How can a small protein grip a surface that is both oily and charged? The site on this target, a Bet v I/Major latex protein domain-containing protein from the Euphorbiaceae, is mostly a helix on which alanines and leucines lie among lysines and glutamates, with loops alongside. A binder must cover the nonpolar parts while accommodating charges of both signs.

Target sequence: MGVLTFEREMAAAIPPTKMFKVFVLEADTAIPKILPQVVKNVEIIEGNGGPGTIKKTSFAEGREVKYIKTQIDATDKDNFTHCYSAIGGDPWMDALEKVSYEIKMVSSSDGGSIIKTTTKYYPKENGEINEDQIKIGAEKGLALFKAVEAYLLANPDAYN

Starting binder: QKSEDLSIEELAEKIKEMIKNFENLDPDDREDVILLWKLVEKIPNKKHKKKGLKRALELFEELKKRNQ

Computed backbone of the complex, before any changes:
């Protein structure tokens, strides 16, 4: 089974400067603060925040997923582009080597953002991946973006 | 057609009923829908709030598939 690639677009009512700030540049402190019911903390395990940095995201007590490890692949602040890979976690899917994410944010004509994501699922040798499980994971990622958007719409002075 | 014309109040009531009536939802998924709903309710702009409530309903419907 080869690499499975999925692309998605969504609109947000927040301009890219603020969305990228919260989701990428200040995510390690912002996400646990905004969504403490989901994310307990984010720790840098290796690196200094640039490419190659490994982070551990620990989820709130009682949640099914305990943590995920991600590696930063690239960040282009000027073009609101961020690439990172999930490389481990608890639980982790035995059939998966990694999942890579590319997030690009562009201005929309109404003053918000168009958020473009490309997700690539890398199966292990002879691994098989169920596309329905992938779709469920993608919906939870979308939910995170929408929750943060909602918070920023309700708190317009936050993260200026 | 008619669901597209739901008011903010009707959307919120629909979310409340769906959360109450679908007890088999994964606990984390239920918490995520409730969190999104509570955040959206705090949005002062009615256009954004309505879109957010529709998104919360969409999330709920998609997560139901996980529990099947």
């Amino acid at each position: 089974m080869g690499v499975l690639t999925f692309e998605r677009e969504m609109a947000a009512a927040i301009p890219p400067t603020k969305m990228f700030k919260v989701f990428v540049l200040e995510a390690d402190t912002a996400i646990p603060k905004i969504l403490p019911q989901v994310v307990k903390n984010v720790e840098i395990i290796e690196g200094n925040g640039g490419p190659g940095t490994i982070k551990k995201t620990s989820f709130a007590e009682g949640r099914e997923v305990k943590y995920i490890k991600t590696q930063i692949d690239a960040t282009d602040k000027d073009n609101f582009t961020h690439c990172y890979s999930a490389i481990g976690g608890d639980p982790w899917m035995d059939a998966l080597e990694k999942v890579s994410y590319e997030i690009k944010m562009v201005s929309s004509s109404d003053g918000g953002s168009i958020i473009k994501t490309t997700t690539k699922y890398y199966p292990k040798e002879n691994g098989e991946i169920n596309e329905d499980q992938i779709k469920i994971g993608a919906e939870k990622g979308l939910a995170l973006f929408k929750a943060v958007e909602a918070y920023l719409l309700a708190n317009p002075d936050a993260y200026n | 057609q008619k669901s597209e014309d739901l008011s903010i109040e009707e959307l919120a009531e629909k979310i409340k009923e769906m959360i109450k009536n679908f007890e088999n939802l994964d606990p984390d998924d239920r918490e995520d829908v409730i969190l999104l709903w509570k955040l959206v309710e705090k949005i002062p702009n009615k256009k954004h709030k309505k879109k957010g409530l529709k998104r919360a309903l969409e999330l709920f419907e998609e997560l139901k598939k996980r529990n099947q």

The structures here are computed rather than measured, so every effect on binding is a prediction. Each variant is built from and compared with the incumbent, the best design so far. Substitutions are always in the binder, whose second and third helices face the target.

What follows from K to Y at position 42 in the second helix, with H to I at position 48 and R to D at position 55 in the third?

Prediction: These greatly destabilize the complex, and the starting design stays. Binder K42 grazes target A154, H48 rests on target L153, and R55 lies against the similarly charged target K146. The variant has no reliable pose, so its contacts cannot identify a culprit.

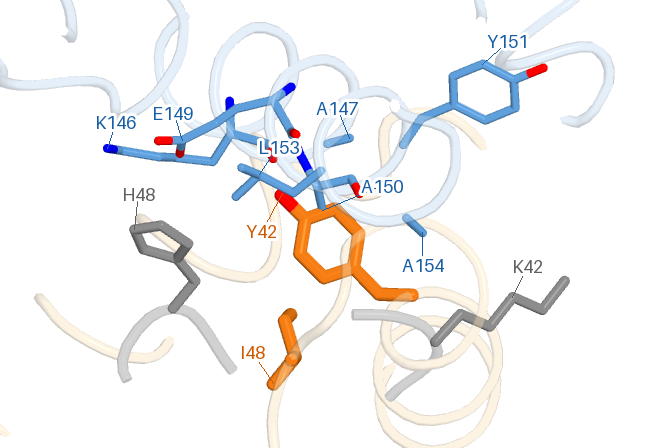
Binder positions 42 (K to Y) and 48 (H to I), overlaid on the incumbent's pose near target L153 and A154, with old side chains gray, new ones orange and target residues blue. Only one of the repeated predictions is pictured each time, with dashes for its possible hydrogen bonds; the text follows the consensus of the predictions, so the two can differ.

What about D to L at loop position 26 and L to Y at position 35 in the second helix?

Prediction: The complex is destabilized, and both are dropped. Position 26 sheds a like-charge encounter with target E64 but finds no new partner. The tyrosine keeps the contact with target L35, reaches target Q37 and hydrogen-bonds to the backbone of target I34. These apparently helpful contacts do not explain the loss.

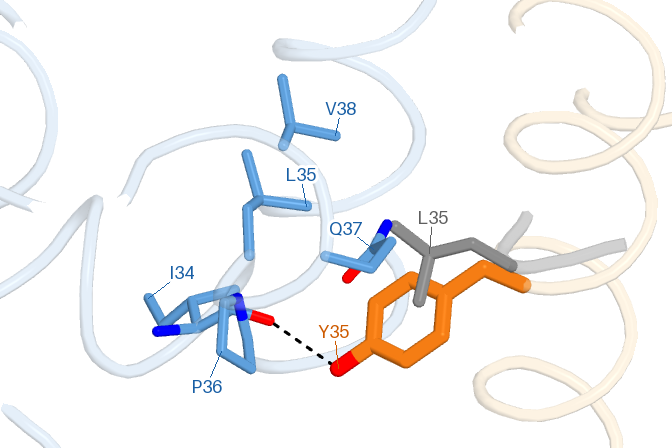
L to Y at binder position 35, beside target I34, L35 and Q37.

How does the second helix take D to W at position 32 and K to V at position 42?

Prediction: Stability falls sharply, no placement is dependable, and the variant is discarded. Binder D32 forms salt bridges with target R63 and K140, which a bulky, neutral tryptophan cannot replace. That seems likelier to matter than the marginal contact at position 42.

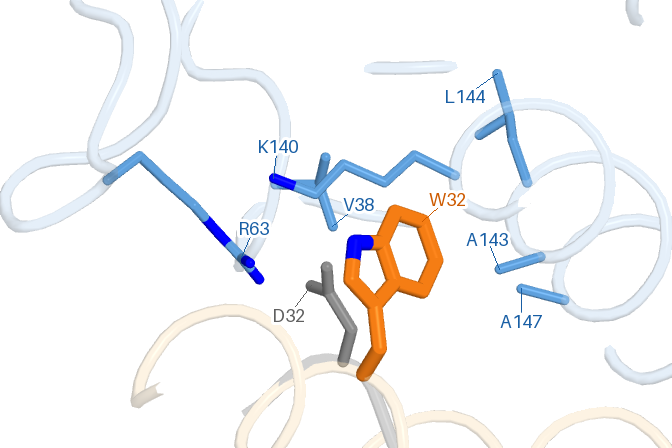
D to W at binder position 32, near target R63 and K140.

What comes of D to E at position 28 in the second helix, P to I at loop position 44 and L to V at position 63 in the third helix?

Prediction: The set strongly destabilizes the complex and is rejected, its pose unresolved. Binder D28 touches target R63 and hydrogen-bonds to the backbone of target E64, P44 skims target L153 and A154, and L63 has no lasting partner. Replacing proline could loosen the loop, but no substitution is isolated.

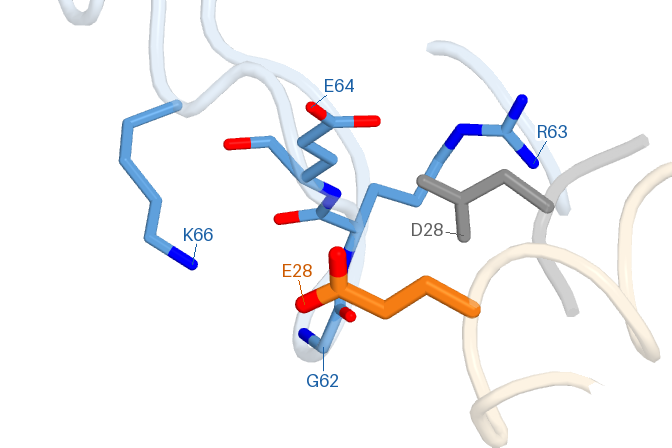
D to E at binder position 28, overlaid on the incumbent's pose by target R63 and E64.

What if the second helix receives D to Y at position 32, L to Y at position 35 and V to L at position 40?

Prediction: A large destabilization leaves the incumbent in place. Binder Y32 gives up the bridges to target R63 and K140 to touch target A143 and hydrogen-bond to its backbone, probably a poor trade. Y35 repeats its earlier contacts, position 40 still only brushes target A150, and binder D28 loses its backbone hydrogen bond.

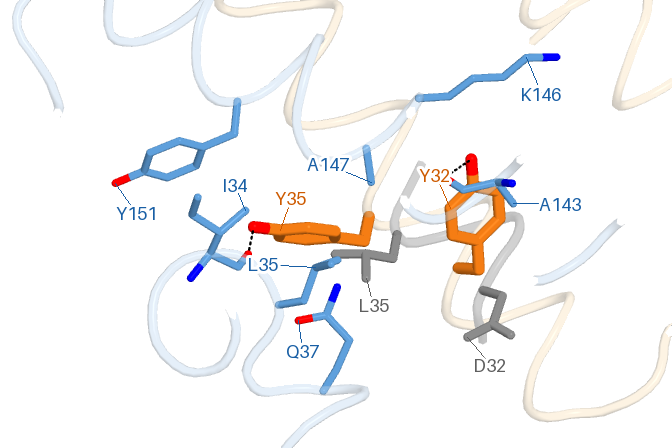
Tyrosines replacing binder D32 and L35, near target I34, Q37 and A143.

In the same helix, what do D to K at position 29 and L to H at position 36 do?

Prediction: They severely destabilize the complex, leave its geometry uncertain and are not kept. Binder D29 pairs with target K140, which lysine would repel. Binder L36 lies against target K146 and A147, where polar histidine may fit badly.

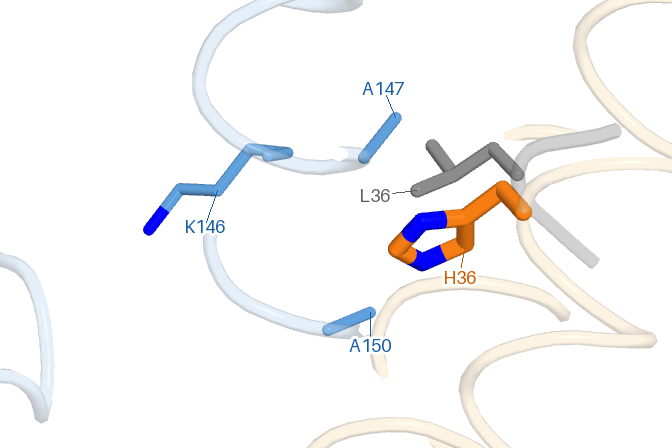
L to H at binder position 36, facing target K146 and A147.

How about D to R at position 28, with I to T at position 43 and P to A at position 44 in the loop?

Prediction: The complex is far less stable, with no trustworthy pose, so nothing carries forward. Arginine would bring positive charge up to target R63, while threonine offers less nonpolar surface than isoleucine to target A150 and L153. Either could contribute, as could losing the proline.

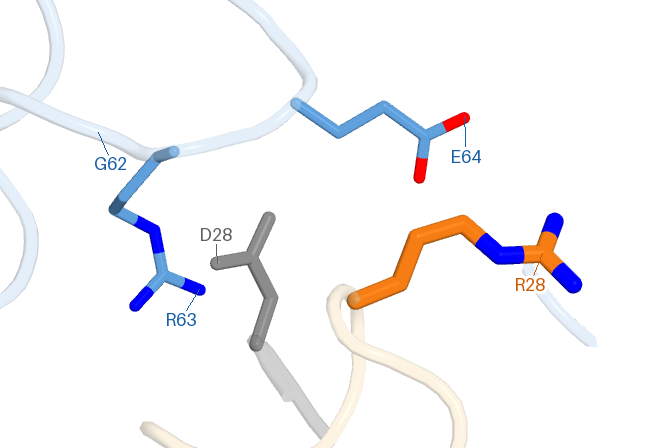
D to R at binder position 28, overlaid on the incumbent's pose near target R63 and E64.

What happens with D to S at position 32 and R to Q at position 66, late in the third helix?

Prediction: This pair is markedly destabilizing and is set aside without a credible pose. Binder D32 bridges to target R63 and K140, while R66 bridges to target E64 and touches target I136. Neutralizing both plausibly removes too much charge pairing.

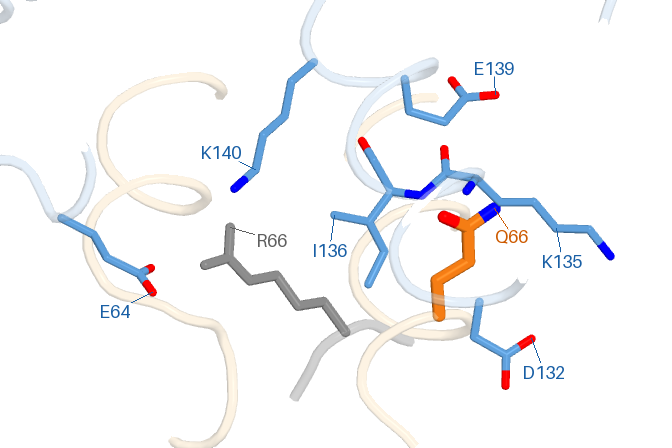
R to Q at binder position 66, near target E64 and I136.

What results from D to E at position 28 together with G to M at position 52 in the third helix?

Prediction: The pair stabilizes the complex and becomes the incumbent. The longer glutamate retains the backbone hydrogen bond and adds salt bridges to target R63 and K140. Where glycine had no steady contact, methionine spreads across target K146, E149, A150 and L153, probably filling a gap. The credit cannot be divided, though the earlier failure with E28 now seems more likely due to its companions.

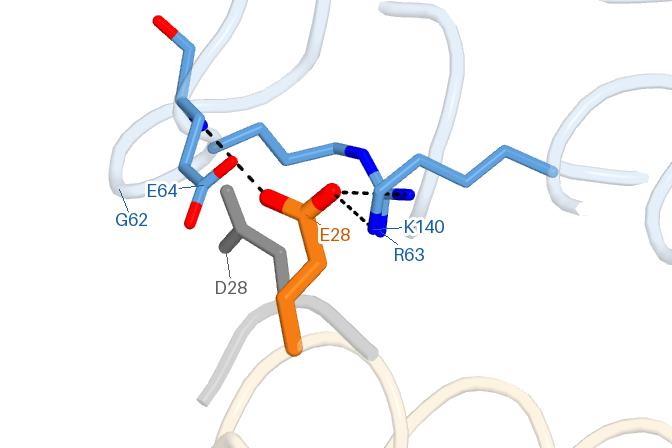
D to E at binder position 28, among target R63, E64 and K140.

What is the effect of L to F at position 39 and K to N at position 42, both in the second helix?

Prediction: Stability is essentially unchanged, and the incumbent remains. Phenylalanine keeps leucine's contacts with target A147 and Y151 and adds target I34 and A150, while position 42 still only grazes target A154. Wider coverage brings no net gain here.

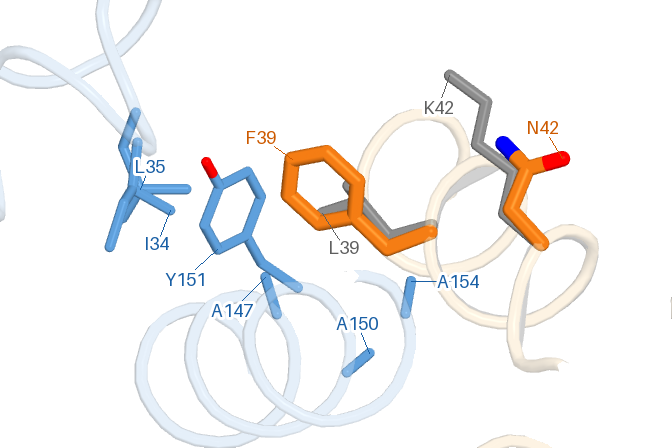
L to F at binder position 39 and K to N at position 42, near target I34, Y151 and A154.

What of swapping acids for amides, D to Q at position 26 and E to Q at position 28?

Prediction: The swap destabilizes the complex and is not adopted. Binder Q26 has no steady partner. Q28 keeps the hydrogen bond to the backbone of target E64 but loses the bridges to target R63 and K140. Those attractions seem to outweigh relief from repulsion by target E64.

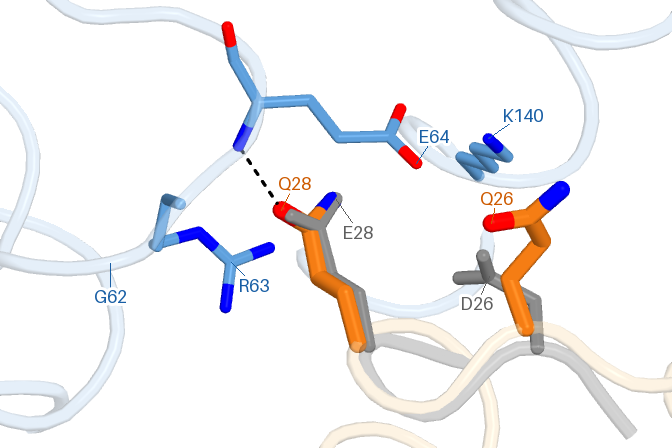
Glutamines replacing binder D26 and E28, near target R63, E64 and K140.

Where do D to N at position 32, M to V at position 52 and R to F at position 55 lead?

Prediction: Stability stays about level, so the incumbent holds. Binder N32 replaces a salt bridge to target R63 with a hydrogen bond, suggesting that charge is negotiable here if a polar link survives. Valine only skims target A150 and L153, while phenylalanine removes the repulsion with target K146 and lies against it and target L142. Gains and losses may cancel.

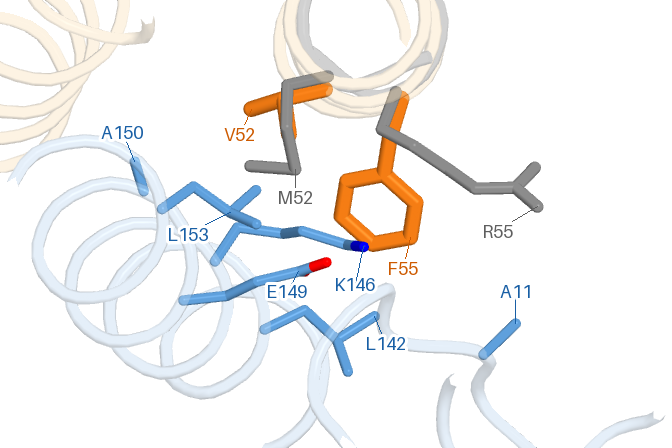
M to V at binder position 52 and R to F at position 55, by target L142, K146 and L153.

What if L to F at position 39 joins L to I at position 59 and L to F at position 63 in the third helix?

Prediction: Together they stabilize the complex, and the variant takes over as incumbent. Binder F39 again covers target I34, A147, A150 and Y151. I59 extends from target A143 to L142 and K146, and F63 reaches target E139, K140 and A143, where leucine had no lasting contact. Since F39 brought no gain alongside N42, the third helix may supply the benefit, but this is not isolated.

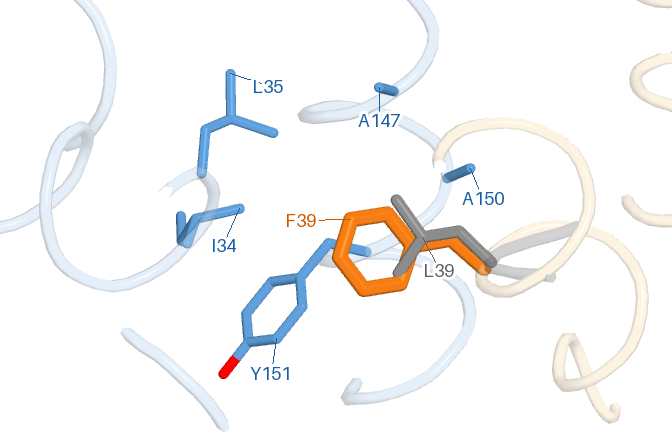
L to F at binder position 39, facing target I34, A147, A150 and Y151.

How do E to F at position 28, H to F at position 48 and F to L at position 63 fare?

Prediction: They heavily destabilize the complex, yield no convincing pose and are abandoned. Phenylalanine cannot reproduce the salt bridges of binder E28, and leucine probably surrenders the reach of F63. Binder H48 touches target A13 and L153, but its share of the loss is unknown.

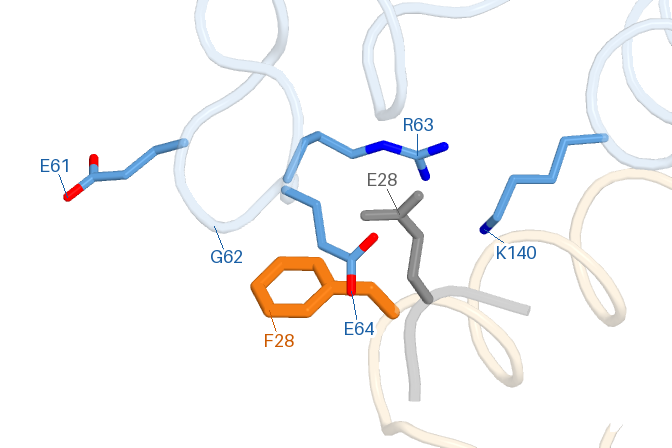
E to F at binder position 28, overlaid on the incumbent's pose near target R63 and K140.

What about K to N at loop position 2, with K to P at position 46 and R to D at position 55 in the third helix?

Prediction: The complex is about as stable as before, and the incumbent is retained. Positions 2 and 46 make no steady target contact either way. Binder D55 turns repulsion with target K146 into a salt bridge but approaches the acidic target E149, which may offset the gain.

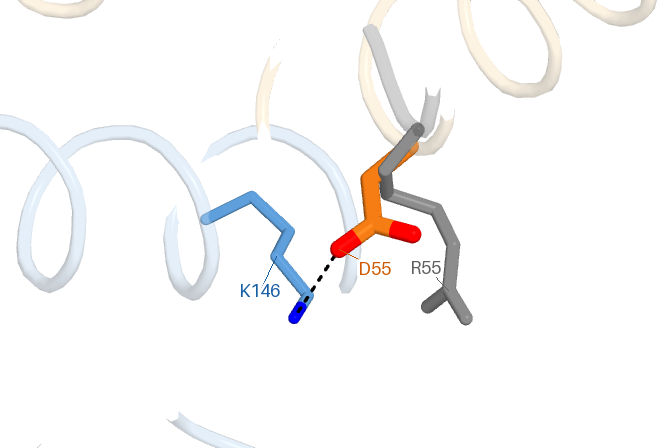
R to D at binder position 55, beside target K146.

What follows from E to K at position 31 in the second helix, K to T at position 42 and I to L at position 59?

Prediction: These destabilize the complex and are left behind. Position 31 loses its bridge to target R63, position 59 loses touch with target K146, and position 42 remains marginal. Binder F63 also slips off target K140. Both charge reversal and poorer packing may contribute.

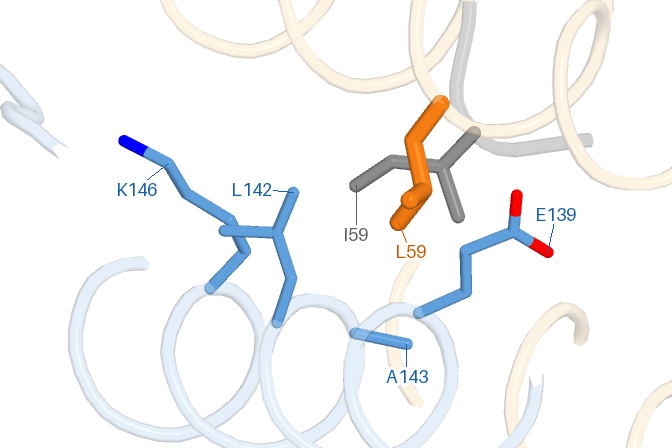
I to L at binder position 59, near target L142, A143 and K146.

The best design overall carries E28, F39, M52, I59 and F63. It is predicted to form a far more stable complex than the starting binder, with a confidently modelled interface.

Final binder: QKSEDLSIEELAEKIKEMIKNFENLDPEDREDVILLWKFVEKIPNKKHKKKMLKRALEIFEEFKKRNQ

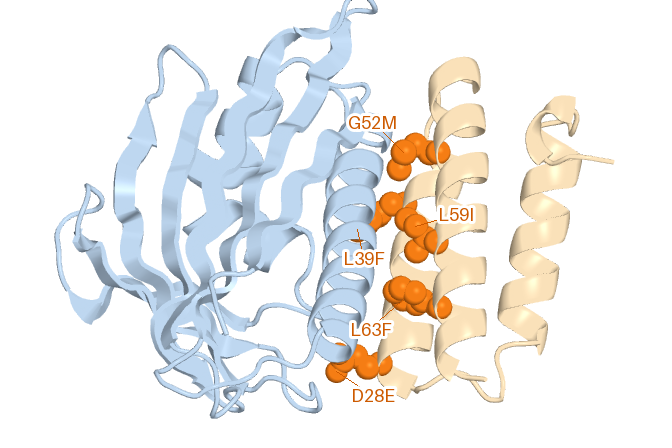
The final complex, with the target pale blue, the binder pale orange and side chains that differ from the start as orange spheres.

The predictions favor an acidic patch at binder positions 28, 29, 31 and 32 facing target R63 and K140, with glutamate at 28 and aspartate, or possibly asparagine, at 32. Along the target helix they favor nonpolar side chains: L36, F39, I43, M52, I59 and F63 cover the stretch from target E139 to A154, including the carbon stems of its charged residues. Position 55, near opposite target charges, accepts varied chemistry.

They disfavor positive residues or aromatic rings in the acidic patch, tyrosine at 35, polar replacements at 36 and 43, and loss of P44, H48 or R66. Because substitutions came in groups, these warnings apply most firmly to the combinations modelled.